Designing a nanobody against 3-hydroxyacyl-ACP dehydratase

Target, 3-hydroxyacyl-ACP dehydratase from Bacteroidota: MEYEFIVEINPDDTLFQGHFPGRPVLPGVCTIQIVKECICSVLGKDLHFMNISQCKFIGMVDPQIDNRLTITFSYKNDEEQKTMVNASVSNADRVVSKIKAALV

Starting binder, a nanobody numbered sequentially along its chain: QVQLQESGGGLVQPGGSLRLSCAASGDVSGAAALGWYRQSPGKQRELVATIHPRDGPYHVYSVKGRFTISRENAKNAWYLQMNSLKPEDTGVYYCHARFAGRPSSWGQGTQVTVSS

The two are predicted to dock like this:
Amino acid sequence: MEYEFIVEINPDDTLFQGHFPGRPVLPGVCTIQIVKECICSVLGKDLHFMNISQCKFIGMVDPQIDNRLTITFSYKNDEEQKTMVNASVSNADRVVSKIKAALV
Amino acid sequence: QVQLQESGGGLVQPGGSLRLSCAASGDVSGAAALGWYRQSPGKQRELVATIHPRDGPYHVYSVKGRFTISRENAKNAWYLQMNSLKPEDTGVYYCHARFAGRPSSWGQGTQVTVSS
């Protein structure tokens, strides 16, 4: 079973009002945390990462260009009560991150 | 421990609308998520909608086209607006508050019945 969440990024947040001359981007750790929050919401449980077996940051997220992400993922529980998650994070029409993880 | 109470359930005809309310006994601004779940007859409890209780760099929610979740900071309350209701939306609706590193809280549930 596959689940879908929407992330609306606040482009005016102080996180993105950095003093860097370059573009503000959503940090990769935020995308990892977002995936955790999504699976926690689906299961109604407070889960924690046990390990992250894959974490690819394929594209940058610039909230001034596109402030909307789609999180799609599937999960399964094993006999040891681990939740195995396979997630994709998309911006507009492309995947910007892929994450595979185990949570407990 | 925060206690949650749902209200606003009832009997409604197909195509109708209901607004569910969840009232918390204490401050939920520190929650990781506030949500609504439902359990239909013969099915497992499923997520309907979720919202972050505070402002931040992003806002995570599940999108169901007929339902909208909202929050009222000053009242420790959050709401589920349900429009264009269908018989398959029949079930018991629960509000939920999830906290990092603490037990979550569930409401007792409110019955929603969509029938002609």

All structures and binding changes here are computed predictions, not measurements.

Step 1. Q: Is the variant with Gly56Val and Gly101Leu a predicted gain, loss or neutral change in binding? A: A large loss. The binder's glycines lie at the fringe of the interface, Gly56 of CDR2 near target Asn10 and Asp13, and Gly101 of CDR3 near target Asp46. The variant has no reliable pose, perhaps because these loops need glycine's flexibility. The starting design remains the running best.

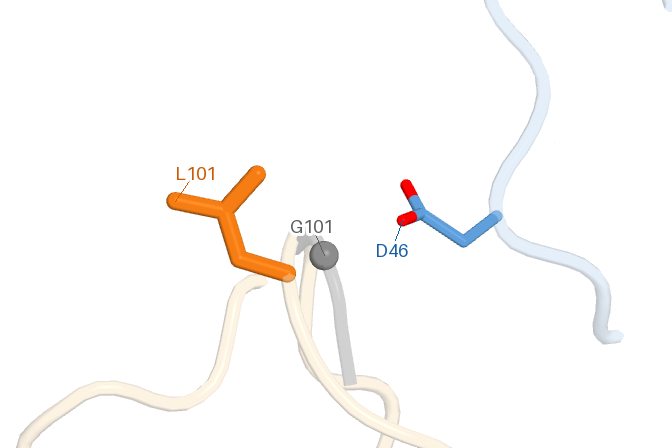
Gly101Leu near target Asp46, with the variant overlaid on the earlier pose; in close-ups, old side chains are gray, new ones orange and target residues blue. Dashes in these pictures mark polar contacts in a single prediction; the text counts only contacts that most of the models share.

Step 2. Q: With Asp55Phe, Tyr58Ala and Ala100Ser, is the binder predicted to bind more tightly than the running best? A: Yes, more tightly. In CDR2, Asp55 has no stable contact, whereas Phe55 rests against target Gln33, Ile34 and Glu37. Tyr58 covers target Val7, Ile9, Cys30 and Ile34, while Ala58 keeps only Val7. Ser100 of CDR3 stays peripheral. The pose shifts, and binder Thr50 gains a hydrogen bond to target Ser41. Shrinking residue 58 may let the new ring take over at Ile34. All three substitutions carry forward.

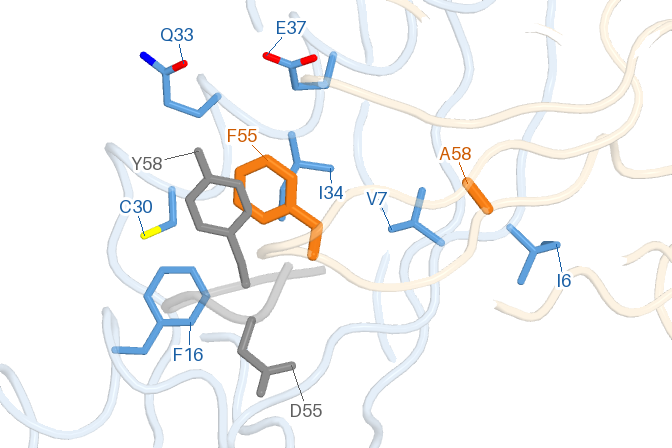
Tyr58Ala and Asp55Phe near target Val7, Gln33, Ile34 and Glu37, with the earlier binder overlaid on the variant's pose.

Step 3. Q: Which direction does predicted binding move with Gly56Glu, Ser100Phe and Ser104Val? A: Downward. Glu56 presses against target Glu8, bringing like charges together. In CDR3, Phe100 only grazes the target, and Val104 meets target Lys45. Backbone hydrogen bonds from binder residues 57 and 59 to target Glu8 and Ile6 disappear, which may outweigh the added packing. The step 2 design stays.

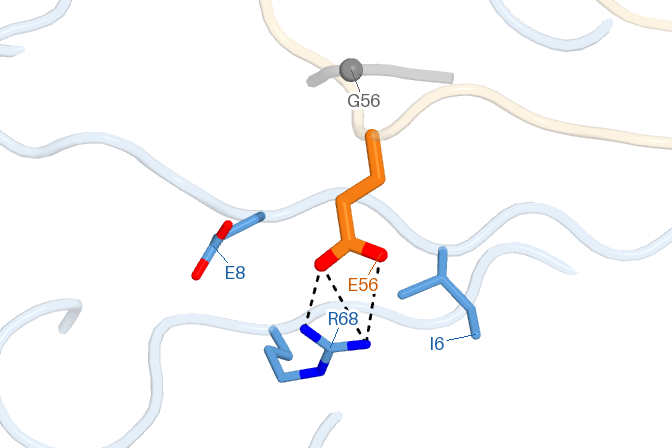
Gly56Glu near target Ile6, Glu8 and Arg68, with the earlier binder overlaid on the variant's pose.

Step 4. Q: Are Arg54Asn and Arg98Gln expected to weaken or strengthen the binder's grip? A: To weaken it greatly. Asn54 in CDR2 keeps the arginine's contact with target Leu15. In CDR3, Arg98 forms salt bridges with target Glu37 and Asp46 and lies along Cys40 and Lys45, whereas the shorter, neutral Gln98 merely skims target Gly44 and Asp46. Losing the charge pairs is the likelier cause. Neither substitution is kept.

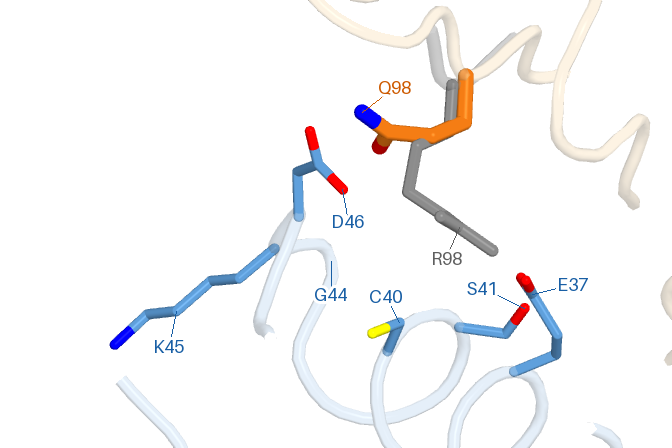
Arg98Gln with target Glu37, Cys40, Lys45 and Asp46.

Step 5. Q: Does predicted binding survive Ala58Leu and Ser104Gly intact? A: No, it weakens. Leu58 adds target Cys38 to alanine's contact with Val7, while Gly104 gives up serine's faint touch on target Gly44. Hydrogen bonds from binder Pro57 to target Glu8 and from Thr50 to target Ser41 are lost, so leucine may be nudging CDR2 out of place. The running best is unchanged.

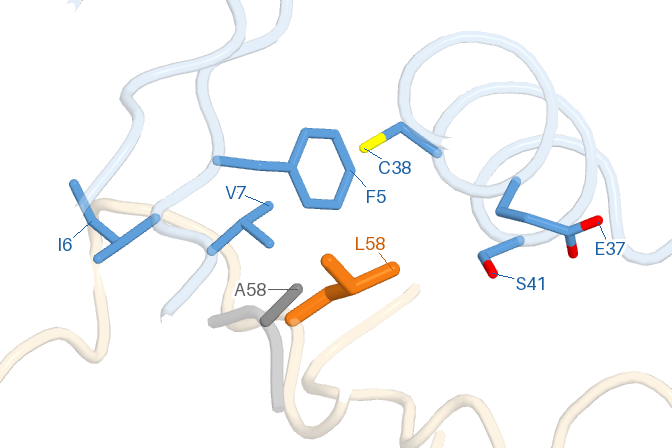
Ala58Leu with target Phe5, Val7 and Cys38.

Step 6. Q: Do Phe55His and His59Trp give a predicted gain, a loss or no change? A: A loss. His55 meets the same target residues as phenylalanine: Gln33, Ile34 and Glu37. Trp59 in CDR2 retains the backbone bond to target Ile6 and adds packing on Ile6 and Glu8, though binder Thr50 loses its bond to target Ser41. The contacts explain little, but a more polar ring may suit Ile34 less well. Both substitutions are dropped.

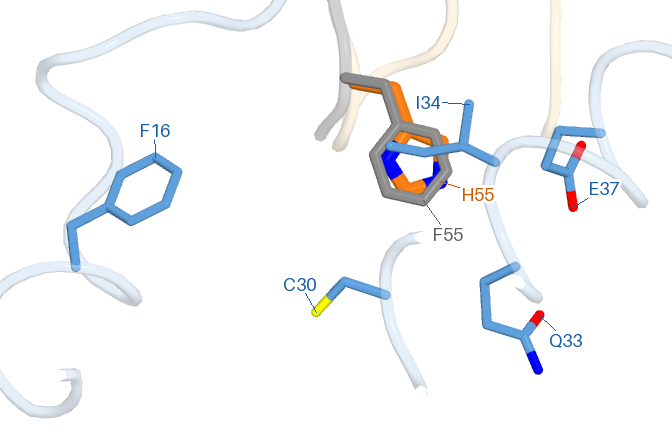
Phe55His with target Gln33, Ile34 and Glu37.

Step 7. Q: Is a binder carrying Arg54Thr, His59Ala and Arg98Trp expected to bind more tightly than the running best? A: No, far more weakly. In the running best, Arg54 leans on target Leu15, His59 bonds to the backbone of target Ile6, and Arg98 pairs with target Glu37 and Asp46. The variant cannot be placed with confidence. Tryptophan cannot form those salt bridges, a plausible but unisolated cause. Nothing carries forward.

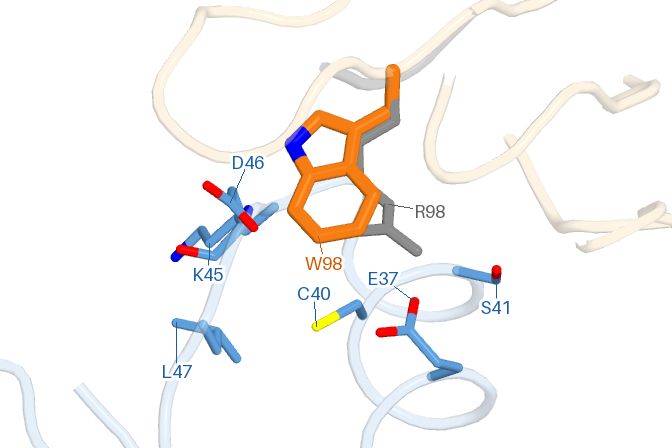
Arg98Trp near target Glu37, Cys40 and Asp46, with the variant overlaid on the earlier pose.

Step 8. Q: Which way do Ala33Asn and Phe55Leu move predicted binding? A: Sharply downward. In CDR1, Asn33 turns alanine's marginal contact with target Ser41 into a hydrogen bond. Leu55 touches target Val7 and Glu37 but leaves Gln33 and Ile34. Backbone bonds from binder Pro57 and Tyr61 to target Glu8 and Glu4 also go. Leucine may fill this site less well than a flat ring. The step 2 design remains ahead.

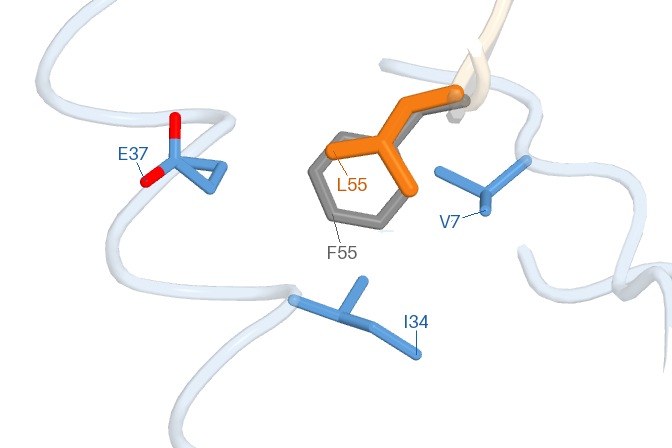
Phe55Leu near target Val7, Ile34 and Glu37, with the earlier binder overlaid on the variant's pose.

Step 9. Q: Would you expect Thr50Leu and Phe55Met to weaken or strengthen the modelled grip? A: They weaken it greatly. Leucine lacks the hydroxyl with which CDR2's Thr50 can bond to target Ser41, and methionine replaces the rigid ring on target Ile34 with a flexible chain. No dependable pose emerges, so neither effect can be traced. The running best stands.

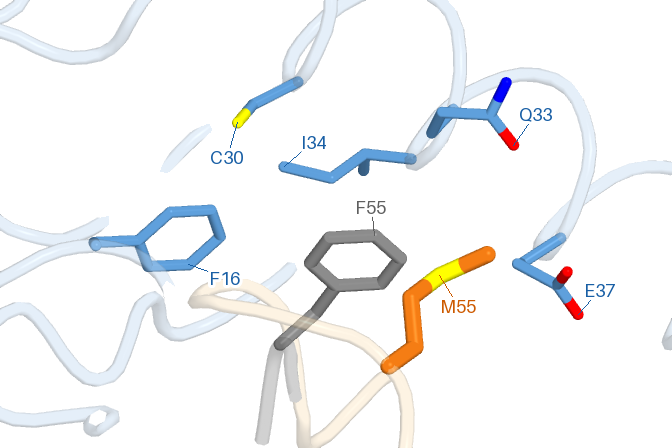
Phe55Met near target Gln33, Ile34 and Glu37, with the variant overlaid on the earlier pose.

Step 10. Q: Does predicted binding come through Thr50Ile and Phe55Leu intact? A: No, it weakens greatly. Ile50 packs against target Phe5 and Ser41 without threonine's hydrogen bond. Leu55 keeps target Ile34 and Glu37 but loses Gln33. In the binder's framework, Tyr61 loses its backbone bond to target Glu4 and Lys64 leaves target Ile6. Hydrophobic character alone seems insufficient at 50 and 55. Neither substitution is retained.

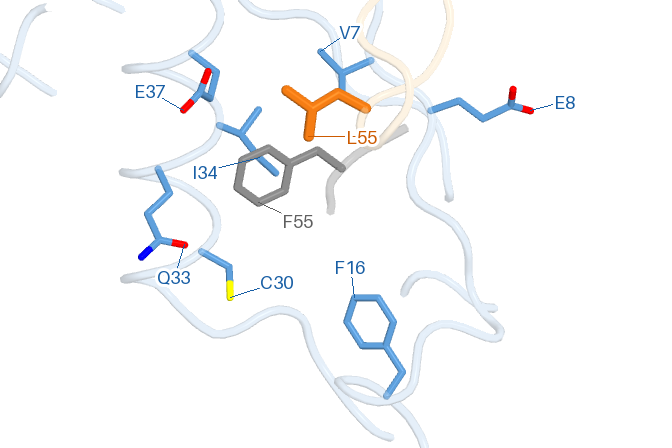
Phe55Leu with target Val7, Gln33, Ile34 and Glu37.

Step 11. Q: How would you label the predicted effect of Arg54Lys and Ser104Asp: gain, loss or neutral? A: Loss. Lys54 keeps the positive charge but trades packing on target Leu15 for a glancing contact with Asp13. Asp104, like serine, only brushes target Gly44, and binder Gly101 loses its backbone hydrogen bond to target Asp46. Arginine's shape may matter at 54, or the new acid may repel Asp46. The step 2 design stays.

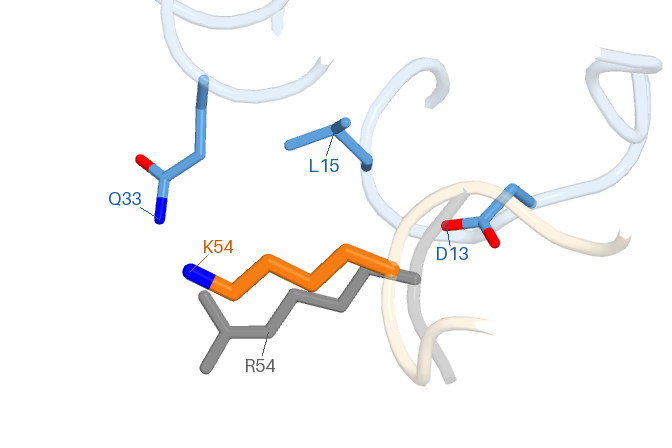
Arg54Lys with target Asp13, Leu15 and Gln33.

Step 12. Q: Do Phe55Met, Gly56Ser and Arg98Ser give tighter predicted binding than the running best? A: No, much weaker binding. The variant removes the ring on target Ile34, the flexible glycine near target Glu8, and the salt bridges to target Glu37 and Asp46. It has no trustworthy pose, and any of these changes could be responsible. All are discarded.

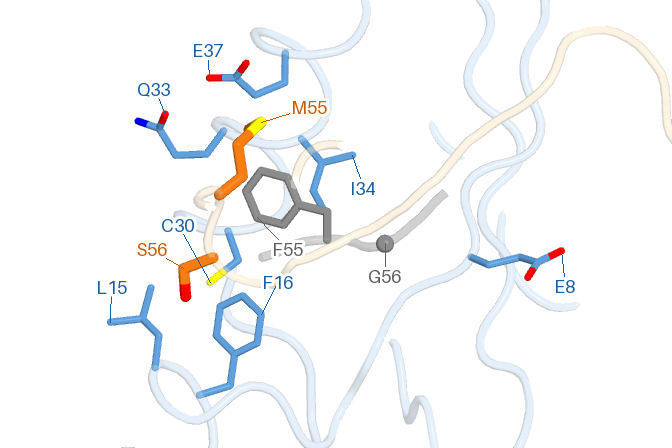
Phe55Met and Gly56Ser near target Glu8, Gln33, Ile34 and Glu37, with the variant overlaid on the earlier pose.

Step 13. Q: Where does predicted binding go with Pro57Thr and His59Met? A: Upward. Both CDR2 positions keep their backbone bonds, Thr57 to target Glu8 and Met59 to target Ile6. New backbone bonds join binder Arg54 to target Thr14 and Leu15, and binder Phe55 to target Asn10, although Thr50 loses its bond to target Ser41. Removing proline's constraint may let the loop settle closer, but methionine could also contribute. This variant becomes the running best.

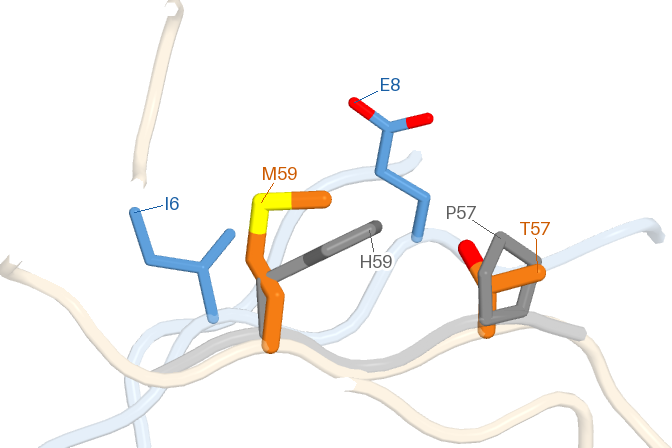
Pro57Thr and His59Met with target Ile6 and Glu8.

Step 14. Q: Are Thr50Leu and Thr57Met predicted to loosen or tighten the grip? A: To loosen it greatly. In the running best, Thr50 only grazes target Ser41, and Thr57 bonds to the backbone of target Glu8. The variant yields no credible pose. Since Thr50's hydrogen bond is already gone, added bulk may be the trouble, or the loss of threonine's preference for extended strands at 57. The step 13 design stays.

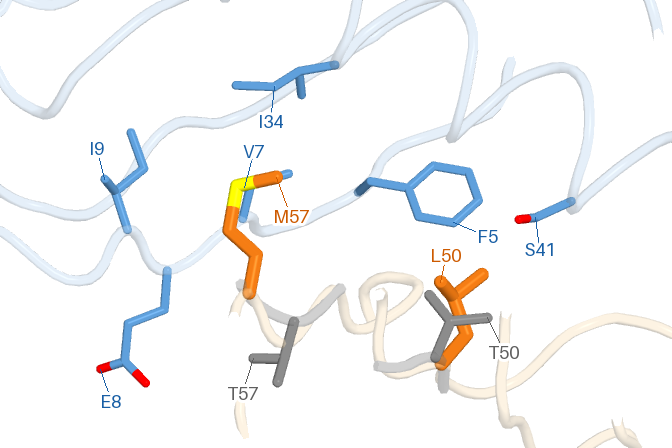
Thr57Met and Thr50Leu with target Phe5, Glu8 and Ser41.

Step 15. Q: Does modelled binding survive Pro53Tyr and Met59Pro intact? A: No, it falls steeply. In CDR2, Pro53 lightly touches target Asp13, while Tyr53 finds no lasting partner. Pro59 packs against target Ile6 and Val7 but loses the backbone bond to Ile6, and binder Arg54 leaves target Thr14 and Leu15. Proline has no amide hydrogen, which probably disrupts strand pairing here. Both substitutions are set aside.

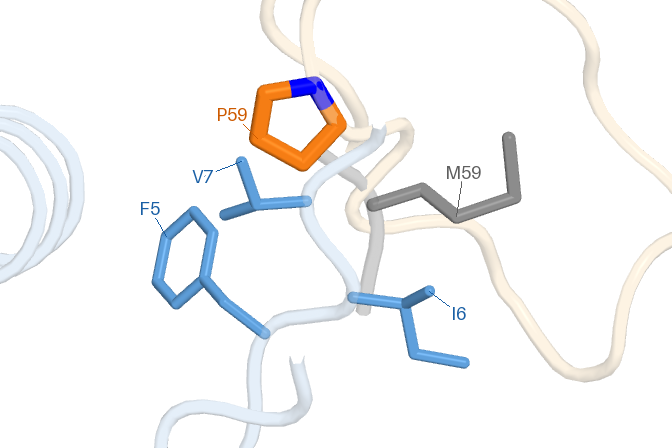
Met59Pro near target Phe5, Ile6 and Val7, with the earlier binder overlaid on the variant's pose.

Step 16. Q: Is the variant with His52Leu, Phe55Tyr and Ala58Tyr a predicted gain, loss or neutral change? A: A large loss. Leu52 in CDR2 rests on target Glu37, as histidine does. Phe55 by now reaches target Val7, Leu15, Phe16 and Cys38 and bonds to Asn10; Tyr55 loses all these, lying against target Cys30, Gln33, Ile34 and Glu37. Tyr58 presses more closely than alanine on target residues 5 to 7, and binder Arg54 loses its backbone bonds. The hydroxyl at 55 or the bulk at 58 may displace the loop. The running best holds.

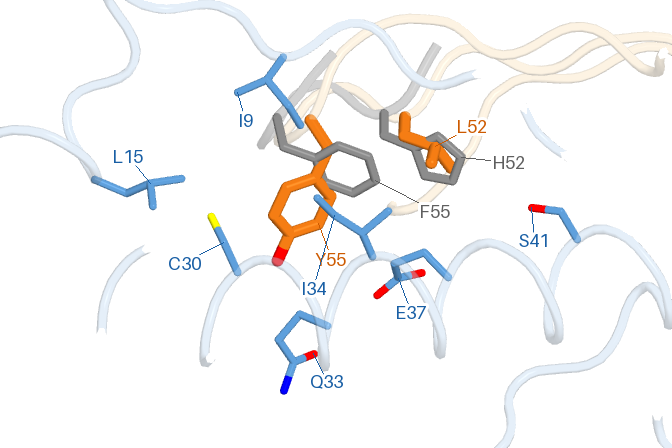
Phe55Tyr and His52Leu with target Cys30, Gln33, Ile34 and Glu37.

Step 17. Q: With Arg54Val, Gly56Asp and Met59Glu, is binding predicted to be tighter than for the running best? A: No, it is far weaker. Val54 loses the backbone bonds to target Thr14 and Leu15, Asp56 loses glycine's bond to target Asp13, and Glu59 loses the bond to target Ile6. Binder Phe55 also leaves target Asn10, Leu15 and Phe16. The new acids sit near target Asp13 and Glu8, so repulsion may contribute. None is kept.

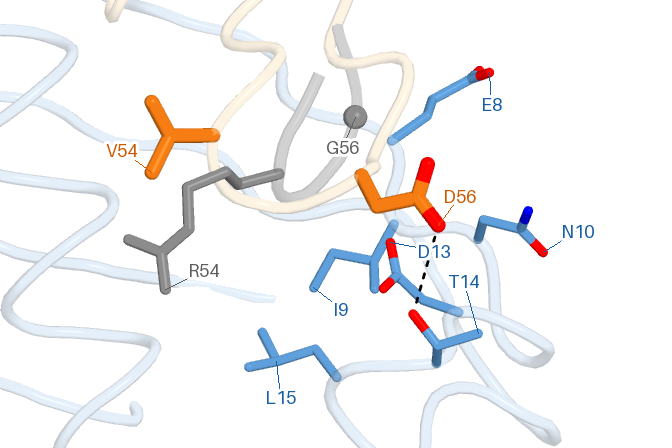
Arg54Val and Gly56Asp with target Asn10, Asp13, Thr14 and Leu15.

Step 18. Q: In which direction do Phe55Tyr, Ala58Leu and Met59His shift predicted binding? A: Far downward. Tyr55 holds target Leu15, Ile34 and Glu37 but loses Val7, Phe16, Cys38 and the Asn10 bond. Leu58 packs more closely on target Phe5 and Val7, yet His59 no longer bonds to target Ile6, and binder Arg54 detaches. Histidine makes that bond in earlier designs, which points toward crowding at 55 or 58. The step 13 design stays.

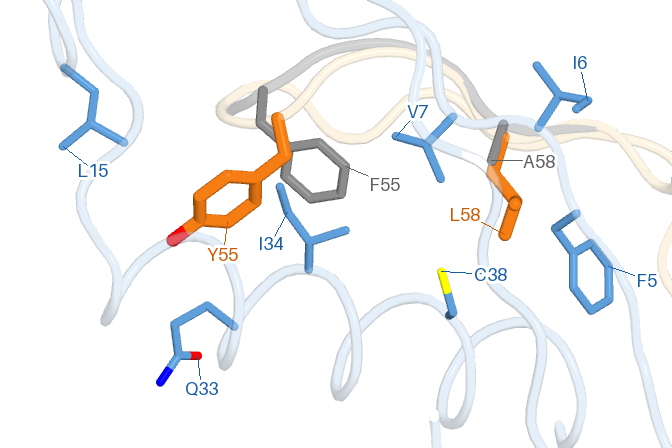
Phe55Tyr and Ala58Leu with target Phe5, Val7, Leu15 and Ile34.

Step 19. Q: Are Ala32Ser and His52Phe expected to weaken or strengthen the grip? A: To strengthen it. Ser32 in CDR1, like alanine, just brushes target Glu37. Phe52 extends histidine's packing on Glu37 to target Cys38 and Ser41, while binder Phe55 gives up Cys38. A broad, nonpolar ring plausibly covers this helix better, though serine's share is not separated. Both substitutions carry forward.

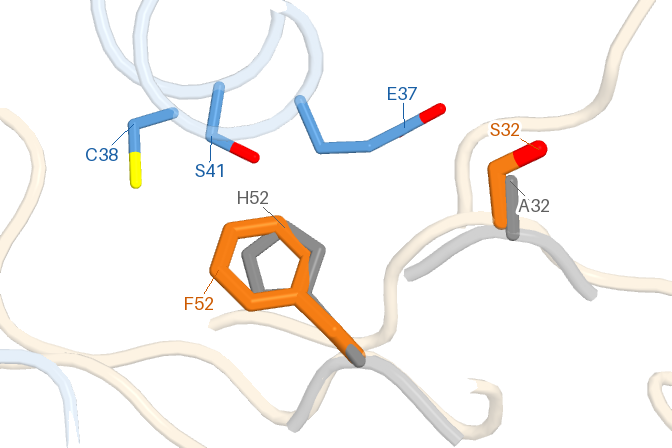
His52Phe and Ala32Ser with target Glu37, Cys38 and Ser41.

The step 19 design is the overall best, with a confidently modelled interface and far better predicted binding than the start. It carries Ala32Ser, His52Phe, Asp55Phe, Pro57Thr, Tyr58Ala, His59Met and Ala100Ser.

Final binder: QVQLQESGGGLVQPGGSLRLSCAASGDVSGASALGWYRQSPGKQRELVATIFPRFGTAMVYSVKGRFTISRENAKNAWYLQMNSLKPEDTGVYYCHARFSGRPSSWGQGTQVTVSS

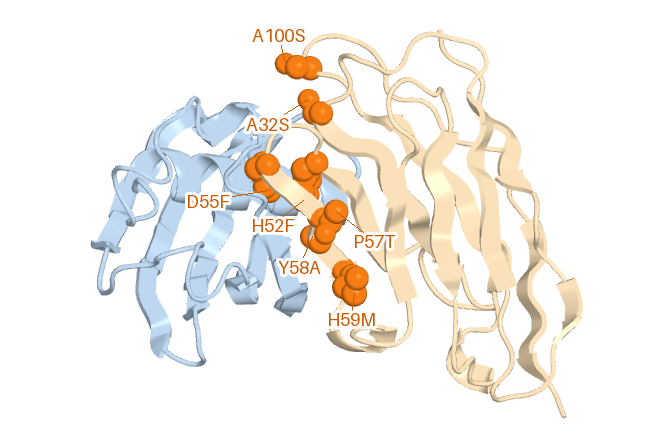
The whole final complex, with the target pale blue, the binder pale orange and side chains that differ from the start as orange spheres.

What does this target want from a binder? Every step changes several residues, so preferences at single positions are inferences. The predictions favor a CDR2 whose backbone follows the target's strand and the stretch beyond it: Met59 bonds to target Ile6, Thr57 to Glu8, Phe55 to Asn10, Gly56 to Asp13, and Arg54 to Thr14 and Leu15. They favor phenylalanine at 55, against target Val7, Leu15, Phe16, Ile34 and Glu37, and at 52, against target Glu37, Cys38 and Ser41. Small residues at 50, 56 and 58 seem to let this loop fit.

In CDR3, they favor the long, positive Arg98, paired with target Glu37, and Gly101, whose backbone bonds to target Asp46. Framework residues Tyr37, Leu47, Val60, Tyr61 and Lys64, never varied here, complete the interface around target Phe5, Ile6, Ser41 and Val42.

The predictions argue against replacing Arg54, Phe55 or Arg98, enlarging residues 50 or 58, putting proline at 59, or placing acids near target Glu8 and Asp13. Extra side-chain packing tends not to pay when it costs backbone hydrogen bonds.